Client: The target is a TolB N-terminal domain-containing protein from the Bacteroidota/Chlorobiota group.

Target sequence: MNKTIWWTLLAGITAGFLLPAIAQTRVVVLPFRNMDGEVSLNVWSFDLADSLRRMLVNTDPAQTAFVMIPQDSVDLVTSEFNLDPTNVQFESDVWRAVEKLKADKVVQGNFFRRGGRVLMNAYVYDVEFKMADPEYQAKNLYKTPETVLDVVPDMAKKLYPALLKPLP

Starting minibinder: DEDDEELDREEVEEMFKKFLDEKGIPGSALKRIMKNMYFGASPDKKFTKKEVKAFMDAFLEYYERRKKQ

Computed backbone of the complex, before any changes:
Amino acid sequence: MNKTIWWTLLAGITAGFLLPAIAQTRVVVLPFRNMDGEVSLNVWSFDLADSLRRMLVNTDPAQTAFVMIPQDSVDLVTSEFNLDPTNVQFESDVWRAVEKLKADKVVQGNFFRRGGRVLMNAYVYDVEFKMADPEYQAKNLYKTPETVLDVVPDMAKKLYPALLKPLP
Amino acid sequence: DEDDEELDREEVEEMFKKFLDEKGIPGSALKRIMKNMYFGASPDKKFTKKEVKAFMDAFLEYYERRKKQ
């Protein structure tokens, strides 16, 4: 009786130890959408995304939960698809670009000014289902125009658990 | 200020070339600044000269922050 239990536990431990490296969740962070419309604020689209990308990586100290797709790869692929928001195929072209990057999750937010403050939101999208994670969202975060990047630590903490969810 | 003149992509690019040269920023940054300006816009979008100047100011601040990081 005890020997059968020991062999079962040993086989389970050994199988777990000997499993090949499993492909990690691949994550892409896209430039934030400028919902304000003022073109000079486009620098925030890139600044927020760059800062959030770094913070998410730093939140995963073991570097085992997910792999972050390098920004150079993102830039290359998005240029290739000529993503034009006035094009009727824009949404599908964004998803095709994301799929070419082999991303499993997309992190993207938006911002606009309201009442002298900047309102920001960010989400994690599942690429297979094309839906935002309903549980782990960073919604309705406010900062001043001078402190926009101060949102990023809180935003990263709110989104990080969505990146840990197992792939289907 | 009469900076309401609309500029096409080629005219914006020429303004950015002069801007980068004047600020001592490497010309290799031109592709990046053009991408940032047109993010979320059609390639055919025309911008006013006022908008381009405002973006240049914002981009310089952004560029200097990234150099420190």
């Amino acid at each position: 009786m005890n020997k059968t239990i020991w062999w079962t536990l040993l086989a389970g431990i050994t199988a777990g130890f000997l499993l090949p490296a499993i492909a990690q969740t691949r994550v892409v962070v896209l430039p934030f959408r400028n919902m304000d419309g003022e073109v000079s604020l486009n620098v925030w689209s890139f600044d927020l995304a760059d800062s959030l990308r770094r913070m998410l990586v730093n939140t995963d100290p073991a570097q085992t939960a997910f792999v972050m797709i390098p920004q150079d790869s993102v830039d290359l692929v998005t240029s290739e698809f000529n993503l034009d928001p006035t094009n009727v195929q824009f949404e599908s072209d964004v998803w095709r670009a994301v799929e070419k990057l082999k991303a499993d999750k997309v992190v993207q937010g938006n911002f606009f000014r309201r009442g002298g403050r900047v309102l920001m939101n960010a989400y994690v999208y599942d690429v297979e289902f094309k839906m935002a994670d309903p549980e782990y969202q960073a919604k309705n975060l406010y900062k001043t125009p001078e402190t926009v990047l101060d949102v990023v630590p809180d935003m990263a903490k709110k989104l990080y658990p969505a990146l840990l969810k197992p792939l289907p | 200020d009469e900076d309401d003149e609309e500029l096409d992509r080629e005219e914006v690019e020429e303004m950015f070339k002069k801007f980068l040269d004047e600020k001592g920023i490497p010309g290799s940054a031109l592709k990046r600044i053009m991408k940032n300006m047109y993010f979320g816009a059609s390639p055919d979008k025309k911008f006013t000269k006022k908008e381009v100047k405002a973006f240049m100011d914002a981009f310089l601040e952004y560029y200097e922050r990234r150099k420190k990081q």

All structures and binding outcomes here are computed, not measured.

What does S42K+R66Q do to the binder?

Consultant: It scores level with the starting design, which stays. Binder position 66 trades a salt bridge with target D50 for a hydrogen bond to target D47, and sheds a positive charge near target R54. These effects may cancel. In the binder's loop, K42 rests against target D84.

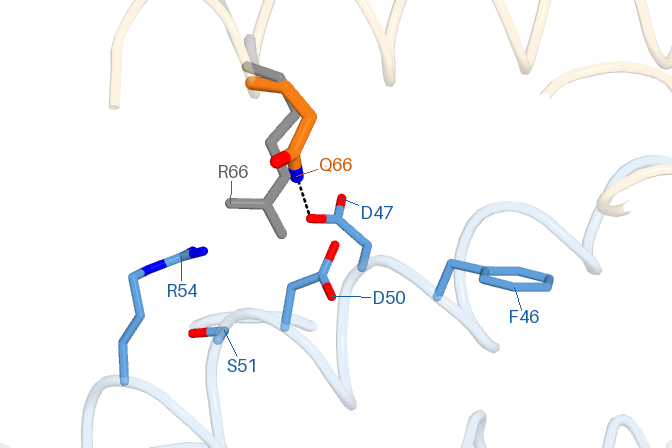
R66Q near target D47, D50 and R54, with the old side chain gray, the new one orange and target residues blue. Only one of the repeated predictions is pictured each time, with dashes for its possible hydrogen bonds; a bond that most other predictions lack is treated as absent in the text.

Client: What about A58V+Y62F?

Consultant: Computed binding goes down. Without its hydroxyl, binder position 62 loses the hydrogen bond to target D50, and the ring now also meets target W44, V148 and L149. Binder V58 lacks alanine's contact with target S40, and binder R65 loses its salt bridge to target D47.

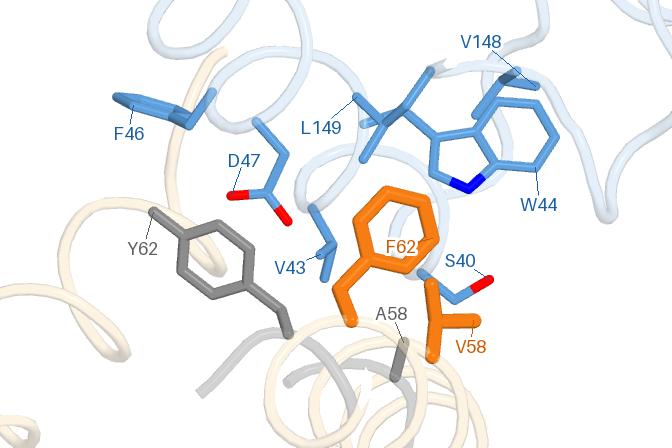
A58V+Y62F beside target S40, V43, W44 and D47.

Client: And F55L+R65S?

Consultant: It scores far below the start, with no reliable placement on the target. It removes both a ring lying against target S40 and V43 and a salt bridge to target D47, and either loss could matter.

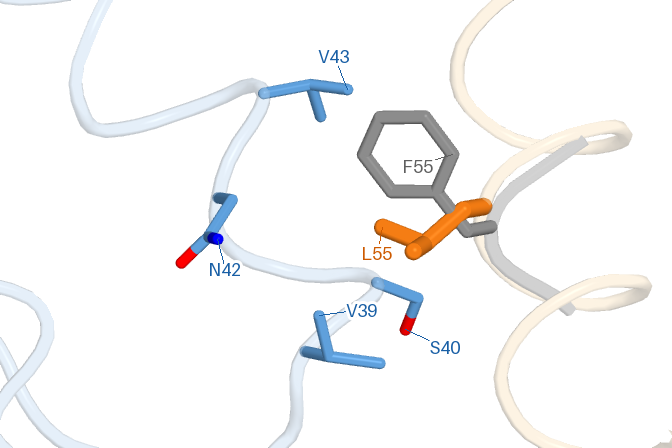
F55L overlaid on the earlier pose, near target S40 and V43.

Client: How does N36Q+M37Q fare?

Consultant: Computed binding drops sharply. Binder Q36 keeps the backbone hydrogen bond to target N42, but Q37 loses its own and only grazes target V39. A polar amide may be a poor substitute for methionine beside that valine.

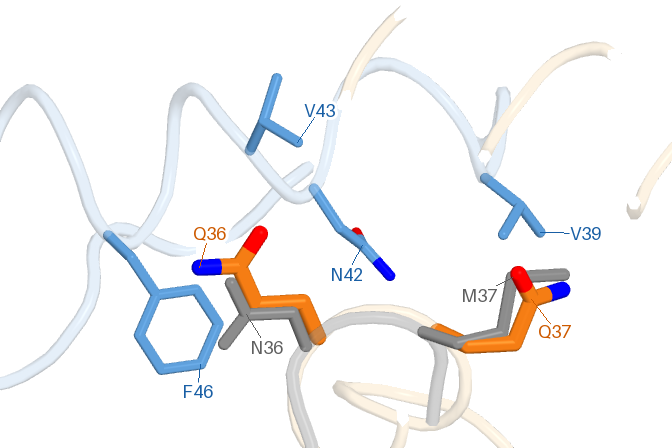
N36Q+M37Q with target V39, N42, V43 and F46.

Client: What happens with E51A+F55Y?

Consultant: This variant scores far below the start. The shorter binder A51 hardly reaches target V39. Binder Y55 still meets target S40 and V43, but the binder shifts, losing packing against target D84 and D50.

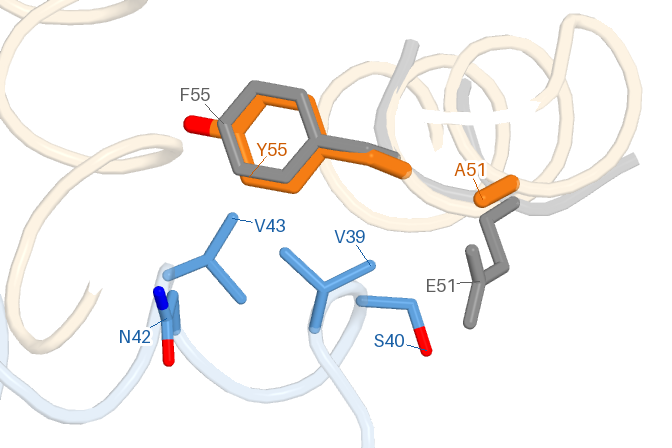
E51A+F55Y beside target V39, S40 and V43.

Client: And A41V+F55Y?

Consultant: Computed binding falls steeply. Binder position 41 loses only a faint touch on target P85, while binder Y55 adds target V39 and N42 to its neighbors. The contacts don't explain the drop, though burying a hydroxyl without a partner could be costly.

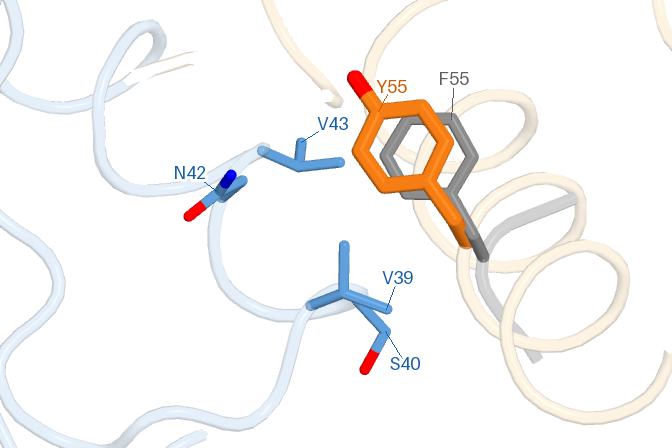
F55Y among target V39, S40, N42 and V43.

Client: What does M37I+A41S do?

Consultant: It scores above the start and becomes the best design so far. Binder I37 keeps the backbone bond to target N42 while giving up target V39, and binder N36 gains contact with target V43. Binder S41 only skims target D84 and P85. The local fit may improve, but neither mutation can be credited alone.

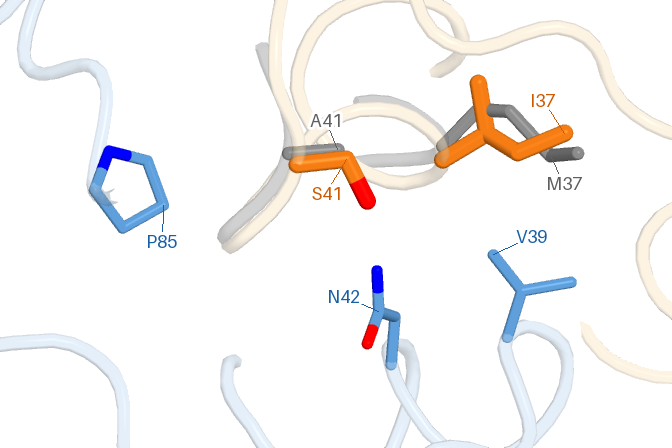
M37I+A41S with target V39, N42 and P85.

Client: Building on that, what about F47W+F55Y?

Consultant: It scores far below the best design so far. Both larger rings touch target V39, but the binder loses contacts elsewhere with target F32, V43 and F46. The added bulk may disturb neighboring packing.

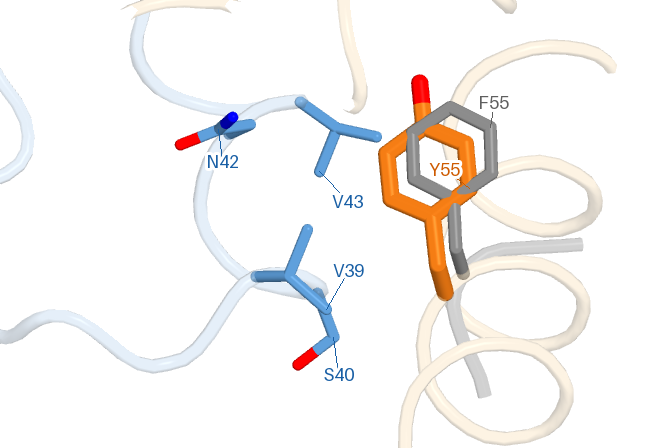
F55Y near target V39, S40 and V43.

Client: How about N36I+F39H?

Consultant: Computed binding goes up, and both mutations are carried forward. Like phenylalanine, binder H39 lies against target P31 and F46, but its ring nitrogens allow new hydrogen bonds to target S45 and the backbone of target F32. Binder I36 keeps asparagine's contacts, and its hydrophobic side chain probably suits target V43 and F46.

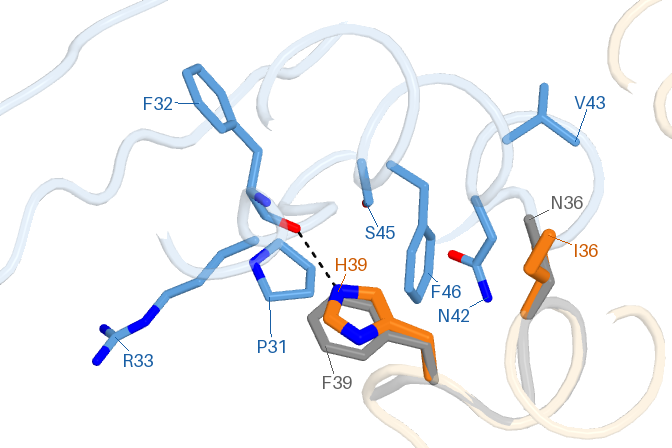
N36I+F39H among target P31, F32, N42, V43, S45 and F46.

Client: What follows from P43L+E51N?

Consultant: It scores far below the new best design so far. Binder position 43 loses its hold on target D84, and position 51 its faint touch on target V39. Proline's rigidity may help shape the binder's loop.

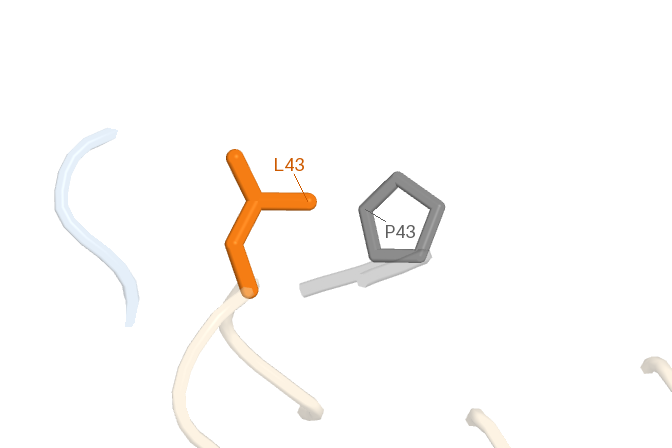
P43L, with the old binder overlaid on the new pose and no target residue close enough to draw.

Client: And I36N+P43T?

Consultant: Computed binding goes down. Binder N36 has the same partners as isoleucine, while binder T43 leaves target D84 and just brushes target N82. Losing either the proline or the hydrophobic side chain could be responsible.

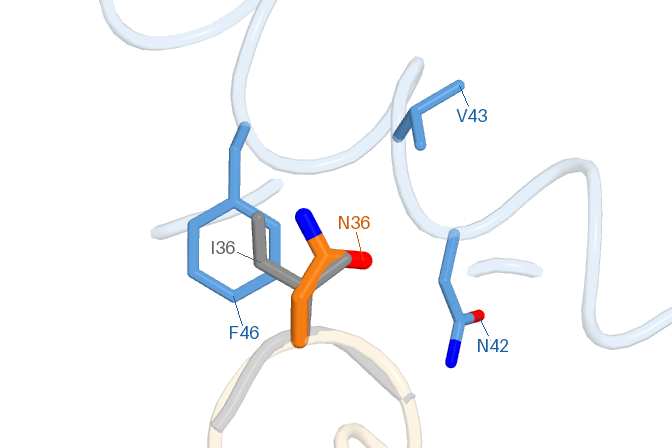
I36N beside target N42, V43 and F46.

Client: What about R32Y+E51Y?

Consultant: Computed binding drops a long way, and the binder's placement becomes uncertain. In the best design so far, binder R32 forms a salt bridge with target D75, which tyrosine cannot replace. A bulky binder Y51 might also crowd target V39.

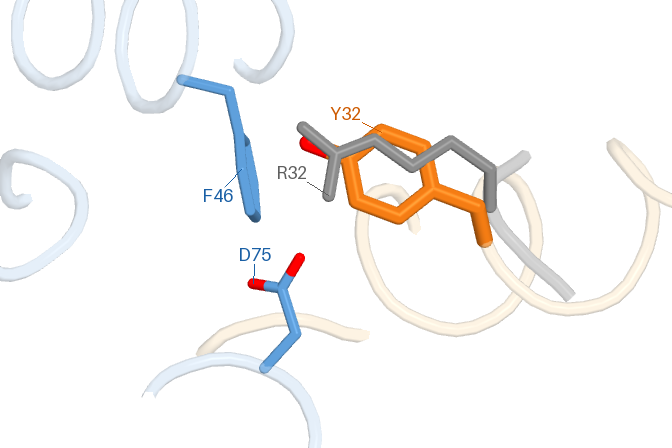
R32Y overlaid on the earlier pose, near target F46 and D75.

Client: How does F55Y+R65H do?

Consultant: It scores far below the best design so far, without a dependable pose. It adds a hydroxyl to the ring that meets target V39 and S40, and a short, mostly neutral histidine is unlikely to preserve the salt bridge to target D47.

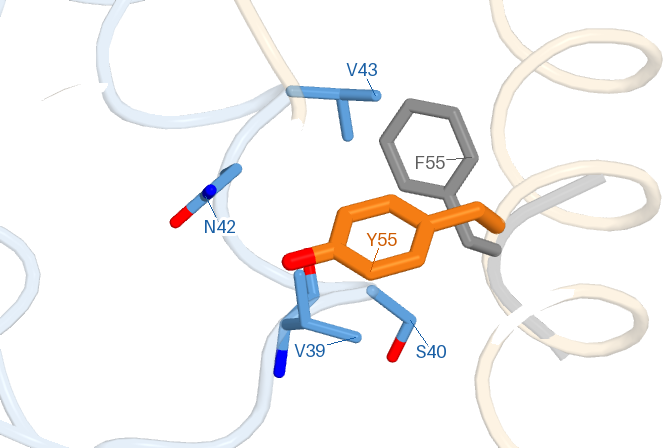
F55Y superimposed on the earlier pose, beside target V39 and S40.

Client: And I36H+Y62N?

Consultant: Computed binding falls sharply, and no trustworthy arrangement emerges. Binder I36 and Y62 both lie against target V43, so the replacements probably strip away its hydrophobic cover.

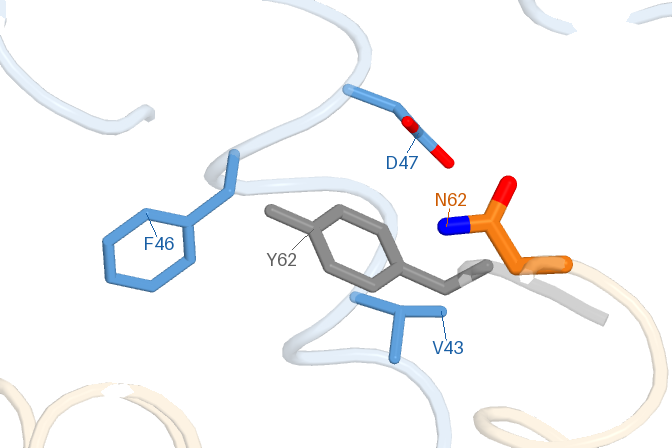
Y62N placed on the earlier pose, near target V43, F46 and D47.

Client: What does H39F+F47V do?

Consultant: It scores below the best design so far. Binder F39 reaches target L83 but cannot make histidine's hydrogen bonds to target S45 and F32. The smaller binder V47 loses target V39, so both mutations may contribute.

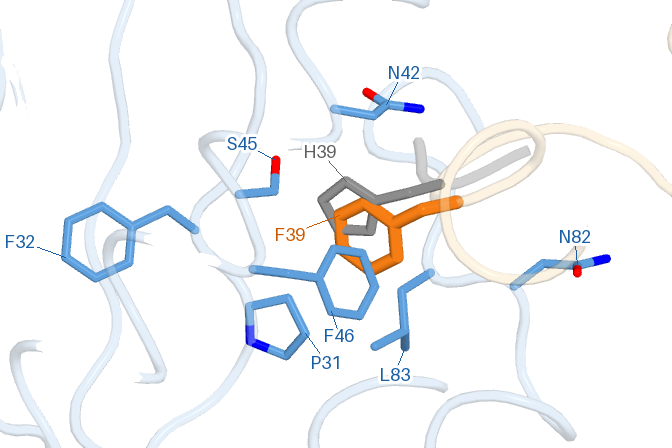
H39F among target P31, F32, S45, F46 and L83.

Client: What about Y38R+Y62R?

Consultant: Computed binding goes far down. Binder R62 gains a salt bridge to target D47, and binder position 38 still only grazes target N42. However, binder P43 and F55 lose target D84 and V39, respectively. The new charge pair apparently cannot offset the other changes.

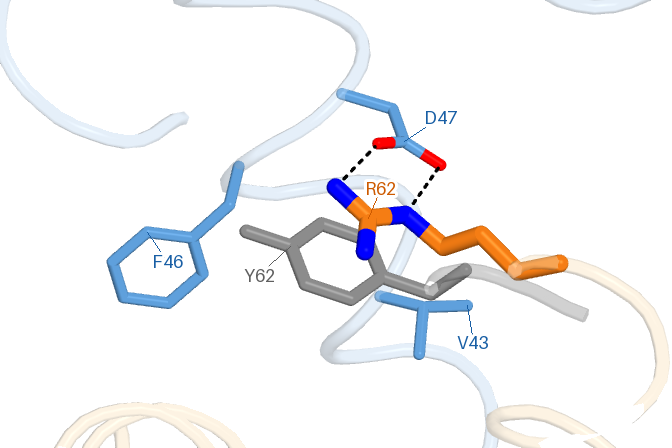
Y62R beside target V43, F46 and D47.

Client: And S42N+Y62L?

Consultant: The variant scores far below the best design so far. Binder L62 keeps target D47 but no longer reaches target V43. Binder N42 makes no stable contact, and its loop may be disturbed, since binder H39 loses its bond to target S45 and binder P43 leaves target D84.

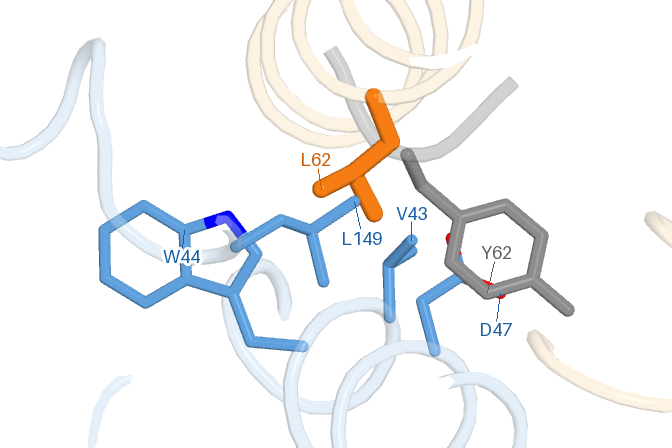
Y62L near target V43, W44, D47 and L149, with the old binder overlaid on the new pose.

Client: How does A58Q+Y62N fare?

Consultant: Computed binding drops steeply, leaving the pose uncertain. Binder A58 sits against target S40 and V43, where glutamine may not fit, and binder N62 lacks the ring that covers target V43 and D47.

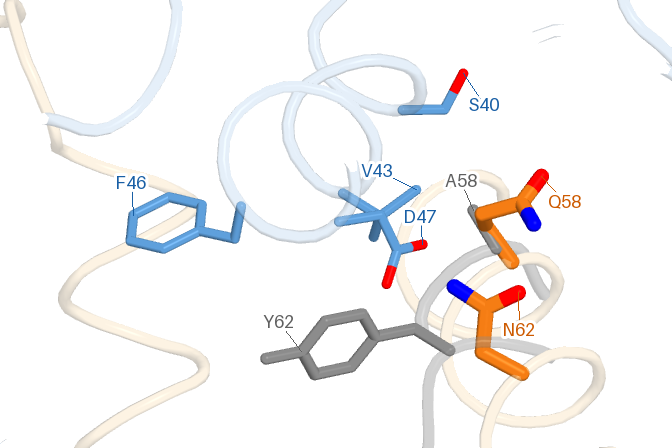
A58Q+Y62N overlaid on the earlier pose, near target S40, V43 and D47.

Client: Which design is best overall?

Consultant: The one carrying N36I+M37I+F39H+A41S, which scores far above the start and has a confidently predicted interface.

Its sequence: DEDDEELDREEVEEMFKKFLDEKGIPGSALKRIMKIIYHGSSPDKKFTKKEVKAFMDAFLEYYERRKKQ

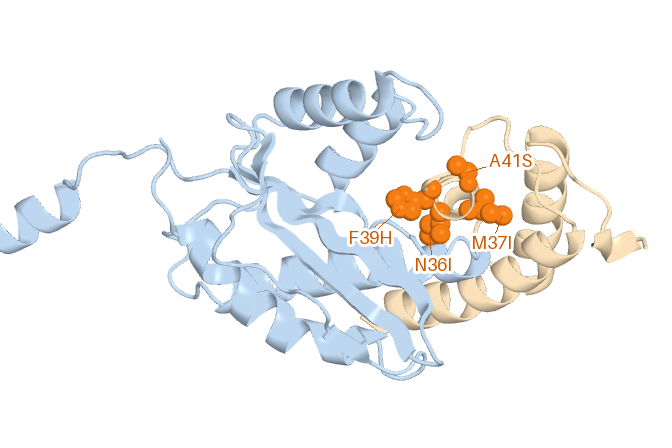
The final complex, with the target pale blue, the binder pale orange and side chains that differ from the start as orange spheres.

Client: What does this target want from a binder?

Consultant: Mutations come in pairs throughout, so preferences at single positions are inferences. At the center, the predictions favor isoleucines at binder positions 36 and 37, both making backbone hydrogen bonds to target N42, with I36 covering target V43 and F46. At binder position 39 they favor histidine, a ring that can both pack and hydrogen-bond to target S45 and the F32 backbone.

Across target V39, S40 and V43, they favor aromatic binder residues F47, F55 and Y62 with a small A58, while binder P43 rests on target D84. At the edges, positive binder residues R32, R65 and R66 pair with target D75, D47 and D50, respectively, although R66 appears replaceable.

Every variant that puts tyrosine or leucine at binder position 55, or replaces binder P43, E51 or Y62, scores lower. The predictions therefore favor avoiding those changes, even when they add a contact or a salt bridge.